Design review of a minibinder against a putative endonuclease from Ignavibacteria

The starting design was an 84-residue helical minibinder that sat with its first two helices against the target, a putative endonuclease from Ignavibacteria. Nothing here was made or assayed, so all structures and binding effects are predictions.

Target sequence: MKEYYVYILQSMNNDKTYVGQTENLERRLKEHNSGKTSYTAKYVPWKIVYFEKYSTREESLKREKYLKSSAGRRFIKVLLNTNCPGSSVDRAAVS

Starting design: NRRSRRRAEAARRALLRRLSRATMSSGDGASIGAAMSEAVEILQSGEPPARLARRVERVLDRRLADLPELRREAKRAFARIFFQ

A model of the two together, with the target as the first chain:
């Protein structure tokens, strides 16, 4: 049975987040961190901070579209403020 | 009032923390993701506290019907803070 993932990346060096869909989380994360994907290369390295699993591609793409919408961005802010205290300011990176 | 809003915000954070850990440790992301999104929308609606609580609990009962242990844990995490 094929599995589809919707995921959220957070840059380890700043506040940037990225929403994507894939059939293989580990492969996709490595691709983002290799610097070969144009947008995400600017903010490497990335970590997966959240994902959801789906049994159909249609459902996963629908969820990805939602998470990329303004309502989804608001949900992501709430989610990441819960799971990543101080995410707007990384104390190790603050000058 | 400010105390009510702070409790709702804290309860939302506790609920999301519990559910996001569960979604990343299991294959039930579709149900858990929907529960989180709907709960956030309800808790940001501005409705009176009692109505918010009933609506959140109905979402958890519906979306997590097949995950009874998680449903109970999520309801406890939410209620412990929201009704303090």
């Amino acid at each position: 049975m094929k599995e589809y993932y919707v995921y959220i990346l957070q840059s380890m060096n700043n506040d940037k987040t990225y929403v994507g869909q894939t059939e293989n989380l580990e492969r996709r994360l490595k691709e983002h961190n290799s610097g070969k994907t144009s947008y995400t290369a600017k903010y490497v390295p990335w970590k997966i901070v959240y994902f959801e699993k789906y049994s159909t591609r249609e459902e996963s793409l629908k969820r990805e579209k939602y998470l990329k919408s303004s309502a989804g961005r608001r949900f992501i802010k709430v989610l990441l403020n819960t799971n990543c205290p101080g995410s707007s300011v990384d104390r190790a990176a603050v000058s | 009032n400010r105390r009510s809003r702070r409790r709702a915000e804290a309860a939302r954070r506790a609920l999301l923390r519990r559910l996001s850990r569960a979604t990343m440790s299991s294959g039930d992301g579709a149900s858990i993701g929907a529960a989180m999104s709907e709960a956030v929308e309800i808790l940001q609606s501005g409705e009176p506290p009692a109505r918010l609580a009933r609506r959140v609990e109905r979402v958890l009962d519906r979306r997590l019907a097949d995950l009874p242990e998680l449903r109970r844990e999520a309801k406890r995490a939410f209620a412990r803070i929201f009704f303090q």

On binder helix 1, Arg12, Arg13 and Leu16 lay against a target helix at Val78 and Thr82. Binder Ser20 hydrogen-bonded to target Asn83, and with Thr23 and Met24 it covered the target strand carrying Tyr50 and Phe51. On binder helix 2, Ala30 met target Tyr54, while the Gly33 backbone and Ser37 hydrogen-bonded to target Arg63. Binder Met36, Ser37 and Val40 between them contacted target Tyr50, Tyr66, Phe75 and Val78. Each mutant was built on and compared with the baseline, the best design up to that point.

Mutant 1. Carrying G33A, the modelled complex appeared far less stable than the baseline. The backbone of binder Gly33 had hydrogen-bonded to target Arg63, and the mutant could not be placed reliably. Helix 2 may approach so closely here that even a methyl group is awkward.

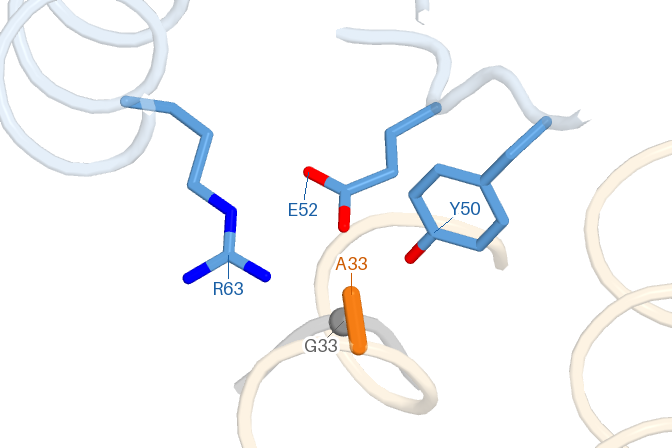
G33A laid onto the baseline pose near target Tyr50, Glu52 and Arg63, with the old side chain gray, the new one orange and target residues blue. These views use one predicted model apiece and draw its polar contacts as dashes; the discussion ignores those that don't recur across predictions.

Mutant 2. S20V yielded a much looser predicted binder, with no dependable pose. Binder Ser20 had touched target Tyr50 and hydrogen-bonded to Asn83. Valine lacks the hydroxyl and branches close to the backbone, and either could have mattered.

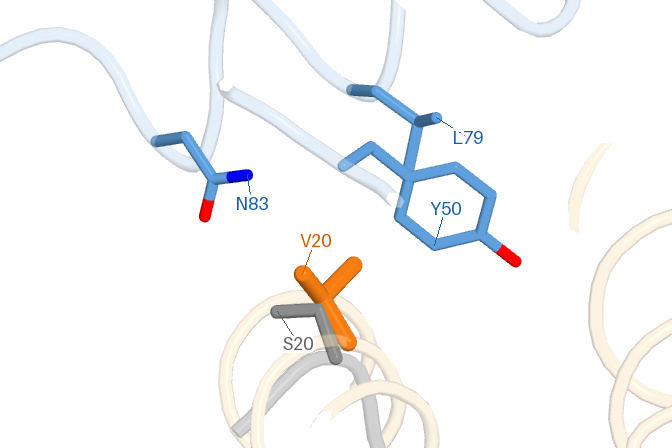
S20V with target Tyr50, Leu79 and Asn83.

Mutant 3. Against the baseline, T23A was predicted to bind far better, and it was carried forward. Binder residue 23, on helix 1, rested on target Tyr50 both before and after. Alanine favors a helix more than threonine does, and its smaller side chain may have fitted the strand more comfortably.

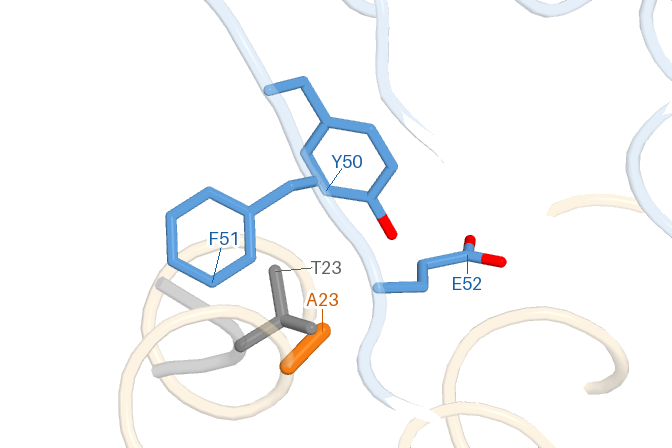
T23A with target Tyr50, Phe51 and Glu52.

Mutant 4. G33R severely impaired predicted binding. No credible pose emerged to preserve the backbone bond from binder residue 33 to target Arg63. Arginine plausibly crowded the spot, besides bringing one positive charge near another.

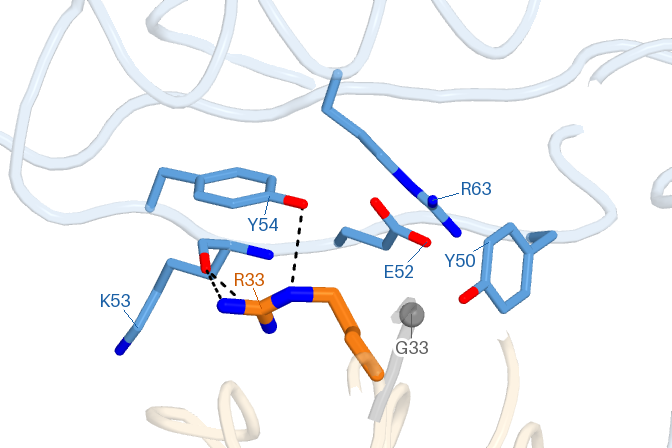
G33R with target Tyr50, Glu52, Lys53, Tyr54 and Arg63.

Mutant 5. A23W brought a large loss of predicted affinity. Binder Ala23 had sat against target Tyr50, whereas the tryptophan mutant found no convincing placement. Together with the threonine result, this suggested little spare room over the strand.

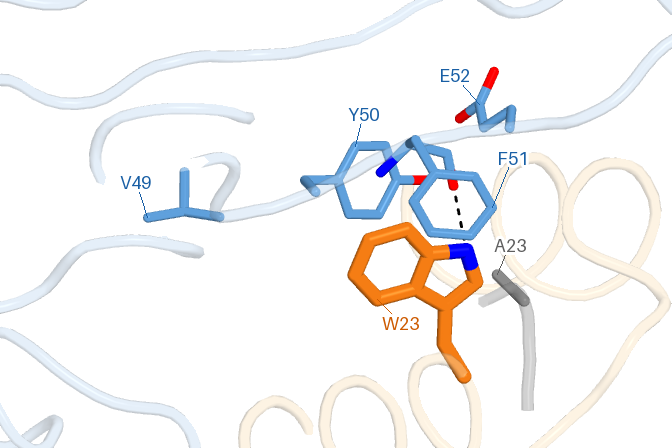
A23W with target Val49, Tyr50, Phe51 and Glu52.

Mutant 6. Following M24Q, S26E and G33A, the binder was expected to hold the target less tightly. Binder Met24 had covered target Tyr50 and Phe51; glutamine kept only the Phe51 packing and hydrogen-bonded to the backbone of Phe51 and Pro85. Binder loop residue 26 still just grazed target Lys53, and Ala33 leaned on Arg63 without the backbone bond. Binder Ala23 left Tyr50 and, like Ser25, bonded to Lys53, while Ala30 reached target Glu59. Alanine at 33 could thus be accommodated in a rearranged interface, though no single edit could be blamed for the loss.

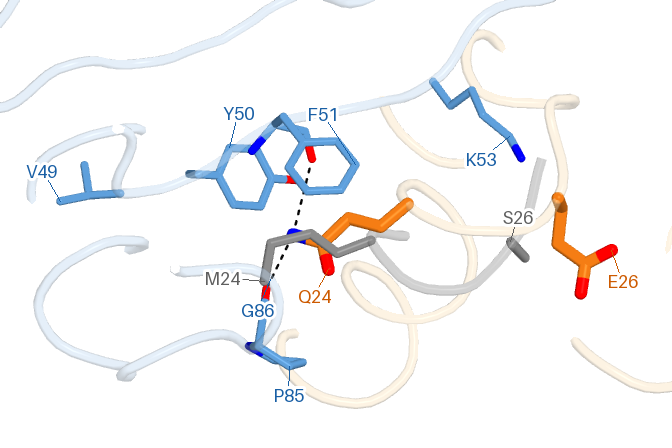
M24Q and S26E with target Val49, Tyr50, Phe51, Lys53, Pro85 and Gly86.

Mutant 7. With S37D, the computed complex looked far less stable and had no trustworthy pose. Binder Ser37, on helix 2, had hydrogen-bonded to target Arg63 and lain against Tyr66. Aspartate might seem a natural partner for arginine, but burying its charge beside aromatic rings probably cost too much.

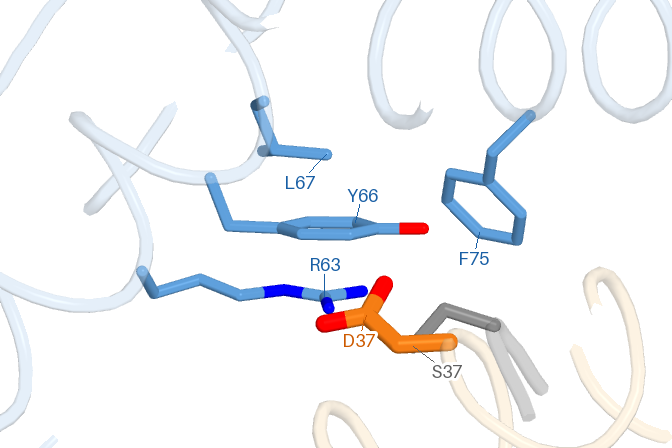
S37D laid onto the baseline pose near target Arg63, Tyr66, Leu67 and Phe75.

Mutant 8. R12A gave a tighter predicted binder and became the baseline. Binder Arg12 had rested on target Val78, and alanine made no persistent contact. Farther along helix 1, however, Leu16 gained target Leu79 and Arg17 gained Thr82. Removing the long, charged side chain may have let the helix settle differently.

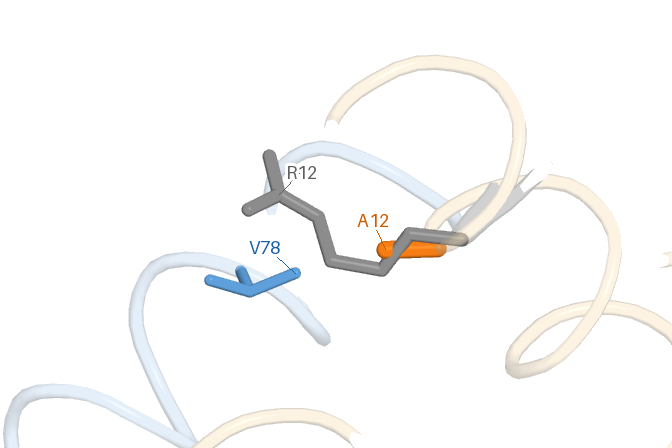
R12A with target Val78.

Mutant 9. L16V, R21P and I81V together were computed to bind better than the baseline, and all three were kept. Binder Leu16 had contacted target Val78 and Leu79; valine contacted Leu79 and Thr82, keeping a hydrophobic group on that helix. Binder positions 21 (helix 1) and 81 (helix 4) had no lasting target contact before or after. Binder Ser20 recovered its Asn83 bond, which had lapsed, but left Tyr50; Ser37 gained target Phe75, and Arg13 slipped off Thr82. The gain could not be assigned to any one edit.

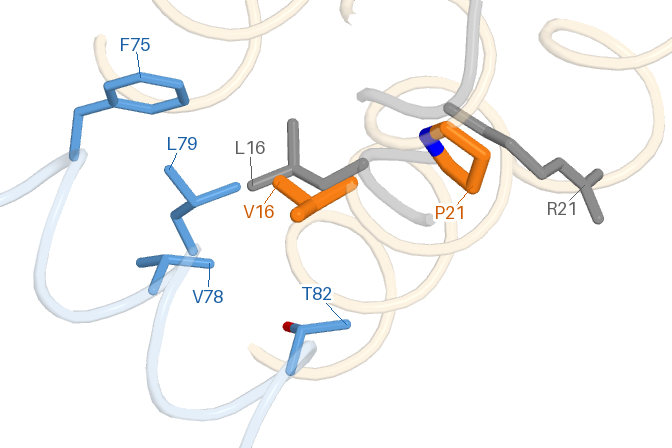
L16V and R21P with target Phe75, Val78, Leu79 and Thr82.

Mutant 10. S4D, M24Q and A30P impaired predicted binding. Binder residue 4 stayed clear of the target, and Pro30 added target Glu59 to the Tyr54 contact that alanine had made. Binder Gln24 retained methionine's contacts with target Tyr50 and Phe51 and bonded to the Phe51 backbone. As in mutant 6, binder Ala23 and Ser25 bonded to target Lys53 and Ala23 left Tyr50, this time along with Met36. The new polar bonds may have been a poor trade for covering that ring.

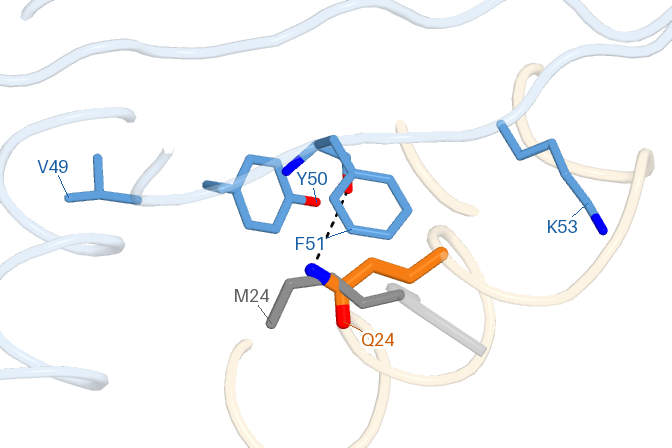
M24Q with target Val49, Tyr50, Phe51 and Lys53.

Mutant 11. S25A left predicted affinity about level, so the baseline stood. Neither serine nor alanine at this binder loop position engaged the target consistently. Binder Val16 picked up target Val78, to no evident benefit.

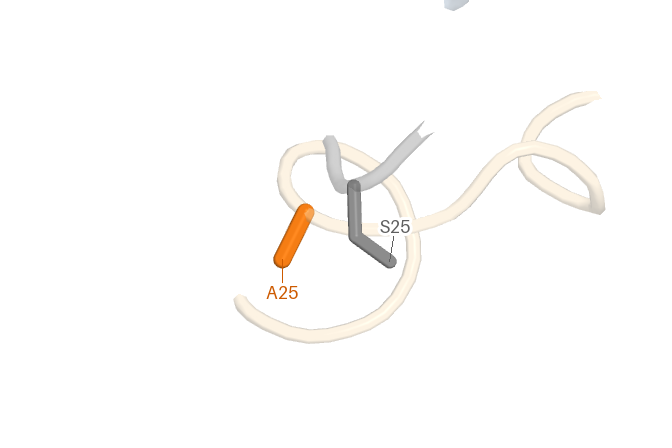
S25A, with no target residue near enough to be drawn.

Mutant 12. After A12Y, R17S and S20M, the binder was expected to bind about as tightly as the baseline. Binder Tyr12 lay on target Val78, which alanine had only brushed, and residue 17 remained marginal at Thr82. Binder Met20 exchanged serine's Asn83 bond for packing against target Tyr50 and Leu79, and Met36 also reached Leu79. The bond was therefore dispensable in this combination, perhaps offset by the added hydrophobic contact.

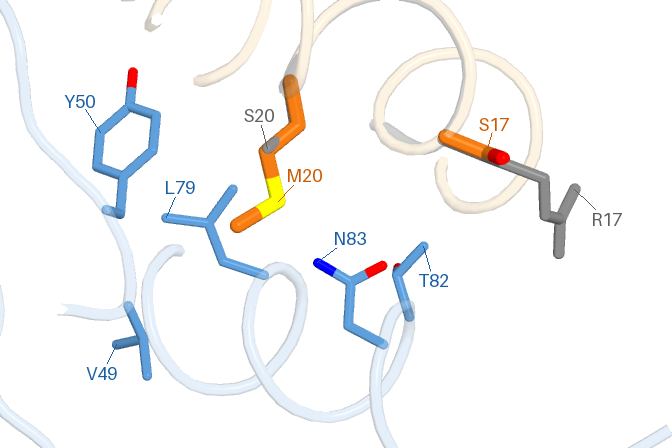
S20M and R17S with target Val49, Tyr50, Leu79, Thr82 and Asn83.

Mutant 13. Carrying E41Q, the modelled complex appeared about as stable as the baseline. Binder residue 41, on helix 2, only skimmed target Tyr66 and Ala71 in either form, so its charge seemed to matter little.

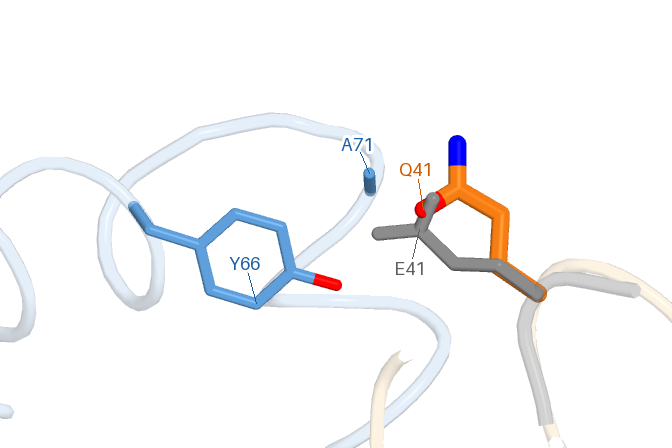
E41Q with target Tyr66 and Ala71.

Mutant 14. A23G, M24A and Q44W yielded a looser predicted binder. Binder Ala23 and Met24 had covered target Tyr50 and Phe51, but their smaller replacements scarcely reached Phe51. On helix 2, Trp44 lay against target Arg74 and Val78, which glutamine had only grazed; binder Val40 gained Arg74 and Val16 gained Val78. These additions apparently did not make up for uncovering the strand.

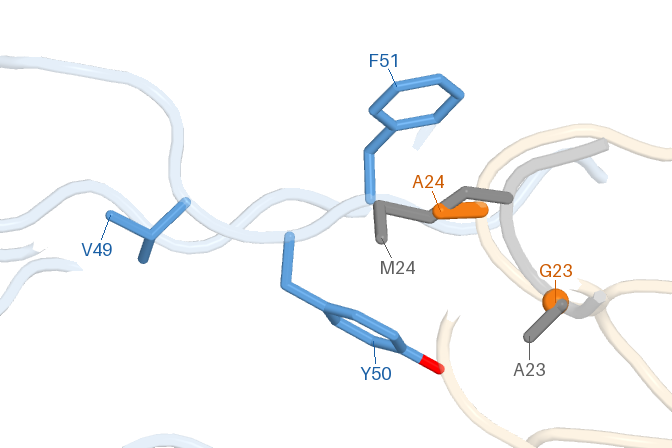
M24A and A23G with target Val49, Tyr50 and Phe51.

Mutant 15. Relative to the baseline, R13H was predicted to be roughly equivalent. Binder Arg13 had hardly touched target Val78 and Thr82, whereas histidine contacted target Val78 and Asn81 and hydrogen-bonded to Thr82. The contacts did not explain why this brought no gain.

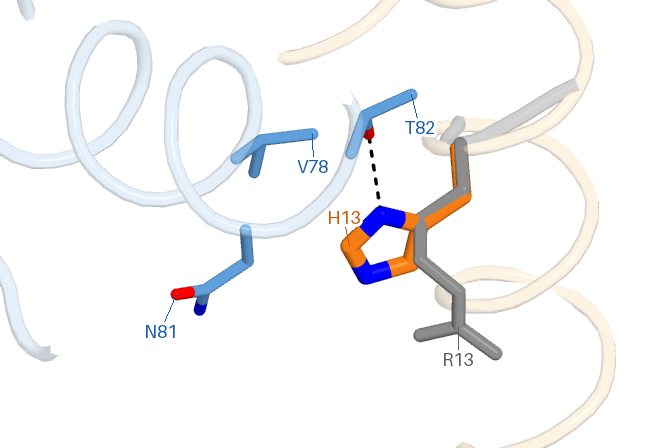
R13H with target Val78, Asn81 and Thr82.

Mutant 16. S37P greatly weakened predicted binding and left no reliable pose. Binder Ser37 had bonded to target Arg63 while nestling against Tyr66 and Phe75. Proline has no hydroxyl and probably distorted helix 2. Like aspartate, it failed to replace a small, neutral hydrogen-bonding residue.

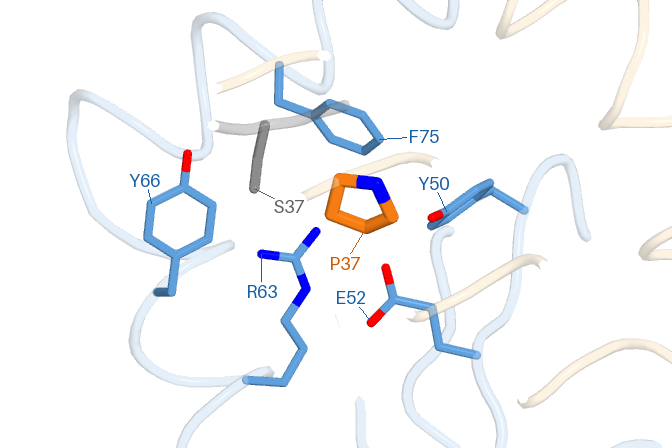
S37P with target Tyr50, Glu52, Arg63, Tyr66 and Phe75.

Mutant 17. R13S came out near parity in predicted affinity. Serine, like arginine, made only glancing contact with target Val78 and Thr82. Taken with the histidine result, this marked binder position 13 as tolerant.

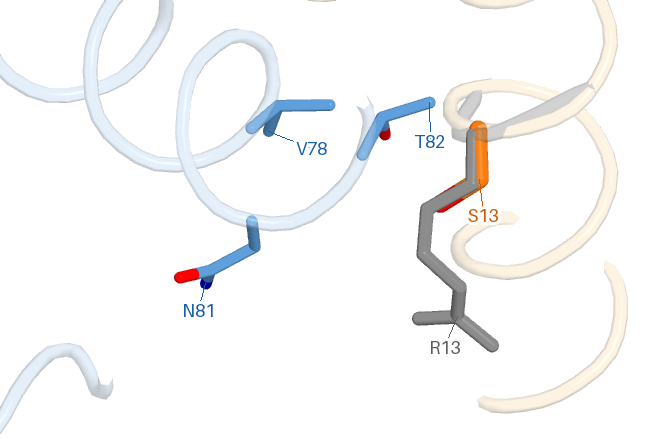
R13S with target Val78, Asn81 and Thr82.

Mutant 18. Following S20Q, M24W and Q44E, the binder was expected to bind less tightly. Binder Gln20 gave up the Asn83 bond and touched target Leu79. Binder Trp24 extended methionine's Tyr50 and Phe51 contacts to target Ile48 and Val49, and the previously marginal residue 44 formed a salt bridge with target Arg74. Binder Arg13 and Arg17 also engaged target Thr82, and Val16 reached Val78. The lost bond or tryptophan's bulk may have outweighed all this, but the contacts did not settle the cause.

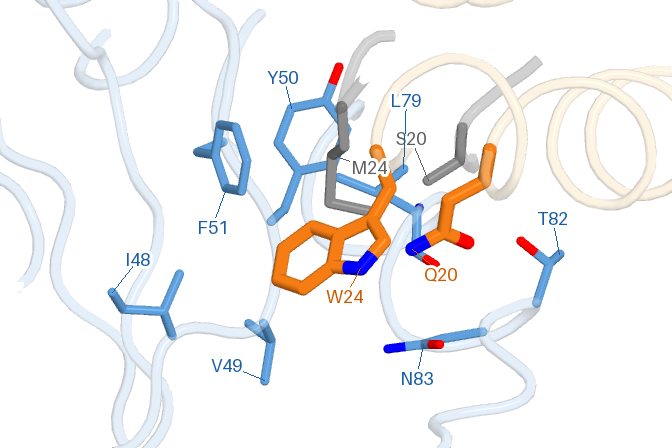
S20Q and M24W with target Ile48, Val49, Tyr50, Phe51, Leu79, Thr82 and Asn83.

Mutant 19. With A34N, the computed complex looked about as stable as the baseline, which was retained. Binder Ala34, on helix 2, had just brushed target Arg63, and asparagine hydrogen-bonded to target Tyr54. The new bond may only have replaced bonds to water.

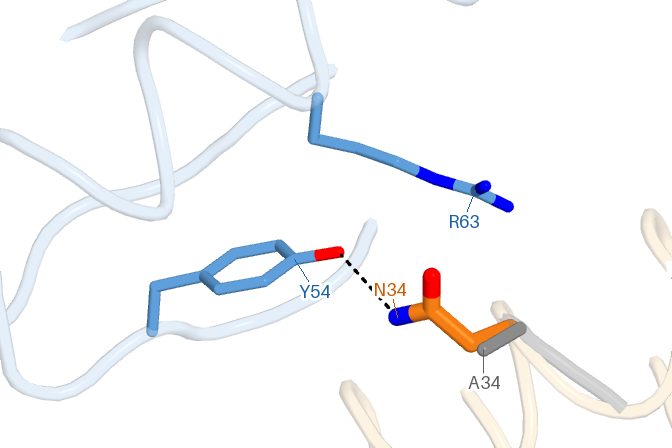
A34N with target Tyr54 and Arg63.

The best design overall was mutant 9, carrying R12A, L16V, R21P, T23A and I81V. It was predicted to bind far better than the starting design, with a confidently modelled interface.

Final design: NRRSRRRAEAAARALVRRLSPAAMSSGDGASIGAAMSEAVEILQSGEPPARLARRVERVLDRRLADLPELRREAKRAFARVFFQ

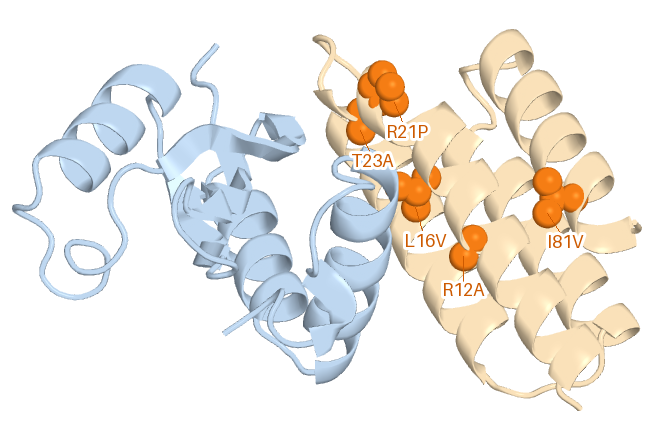
The whole final complex, with the target pale blue, the binder pale orange and the side chains that differ from the start as orange spheres.

The predictions favored small binder residues at the closest approaches: alanine at 23 against target Tyr50, glycine at 33 beside target Arg63, and serine at 37 among target Arg63, Tyr66 and Phe75. They disfavored tryptophan at 23, alanine or arginine at 33, and aspartate or proline at 37. At binder position 20 they supported serine bonded to target Asn83; methionine was tolerated in one combination, while valine fared badly.

Hydrophobic binder residues carried the rest of the modelled interface: Val16 on target Leu79 and Thr82, Met24 on Tyr50 and Phe51, Ala30 on Tyr54, Met36 on Tyr50 and Phe75, and Val40 on Phe75 and Val78. Every mutant that replaced Met24 lost predicted affinity, though always alongside other edits, and positions 36 and 40 were never varied. Alanine was preferred to arginine at binder position 12, while the edits tried at 13, 25, 34 and 41 made little difference. Overall, the predictions favored a close fit that kept target Tyr50 covered over additional polar bonds at the edges.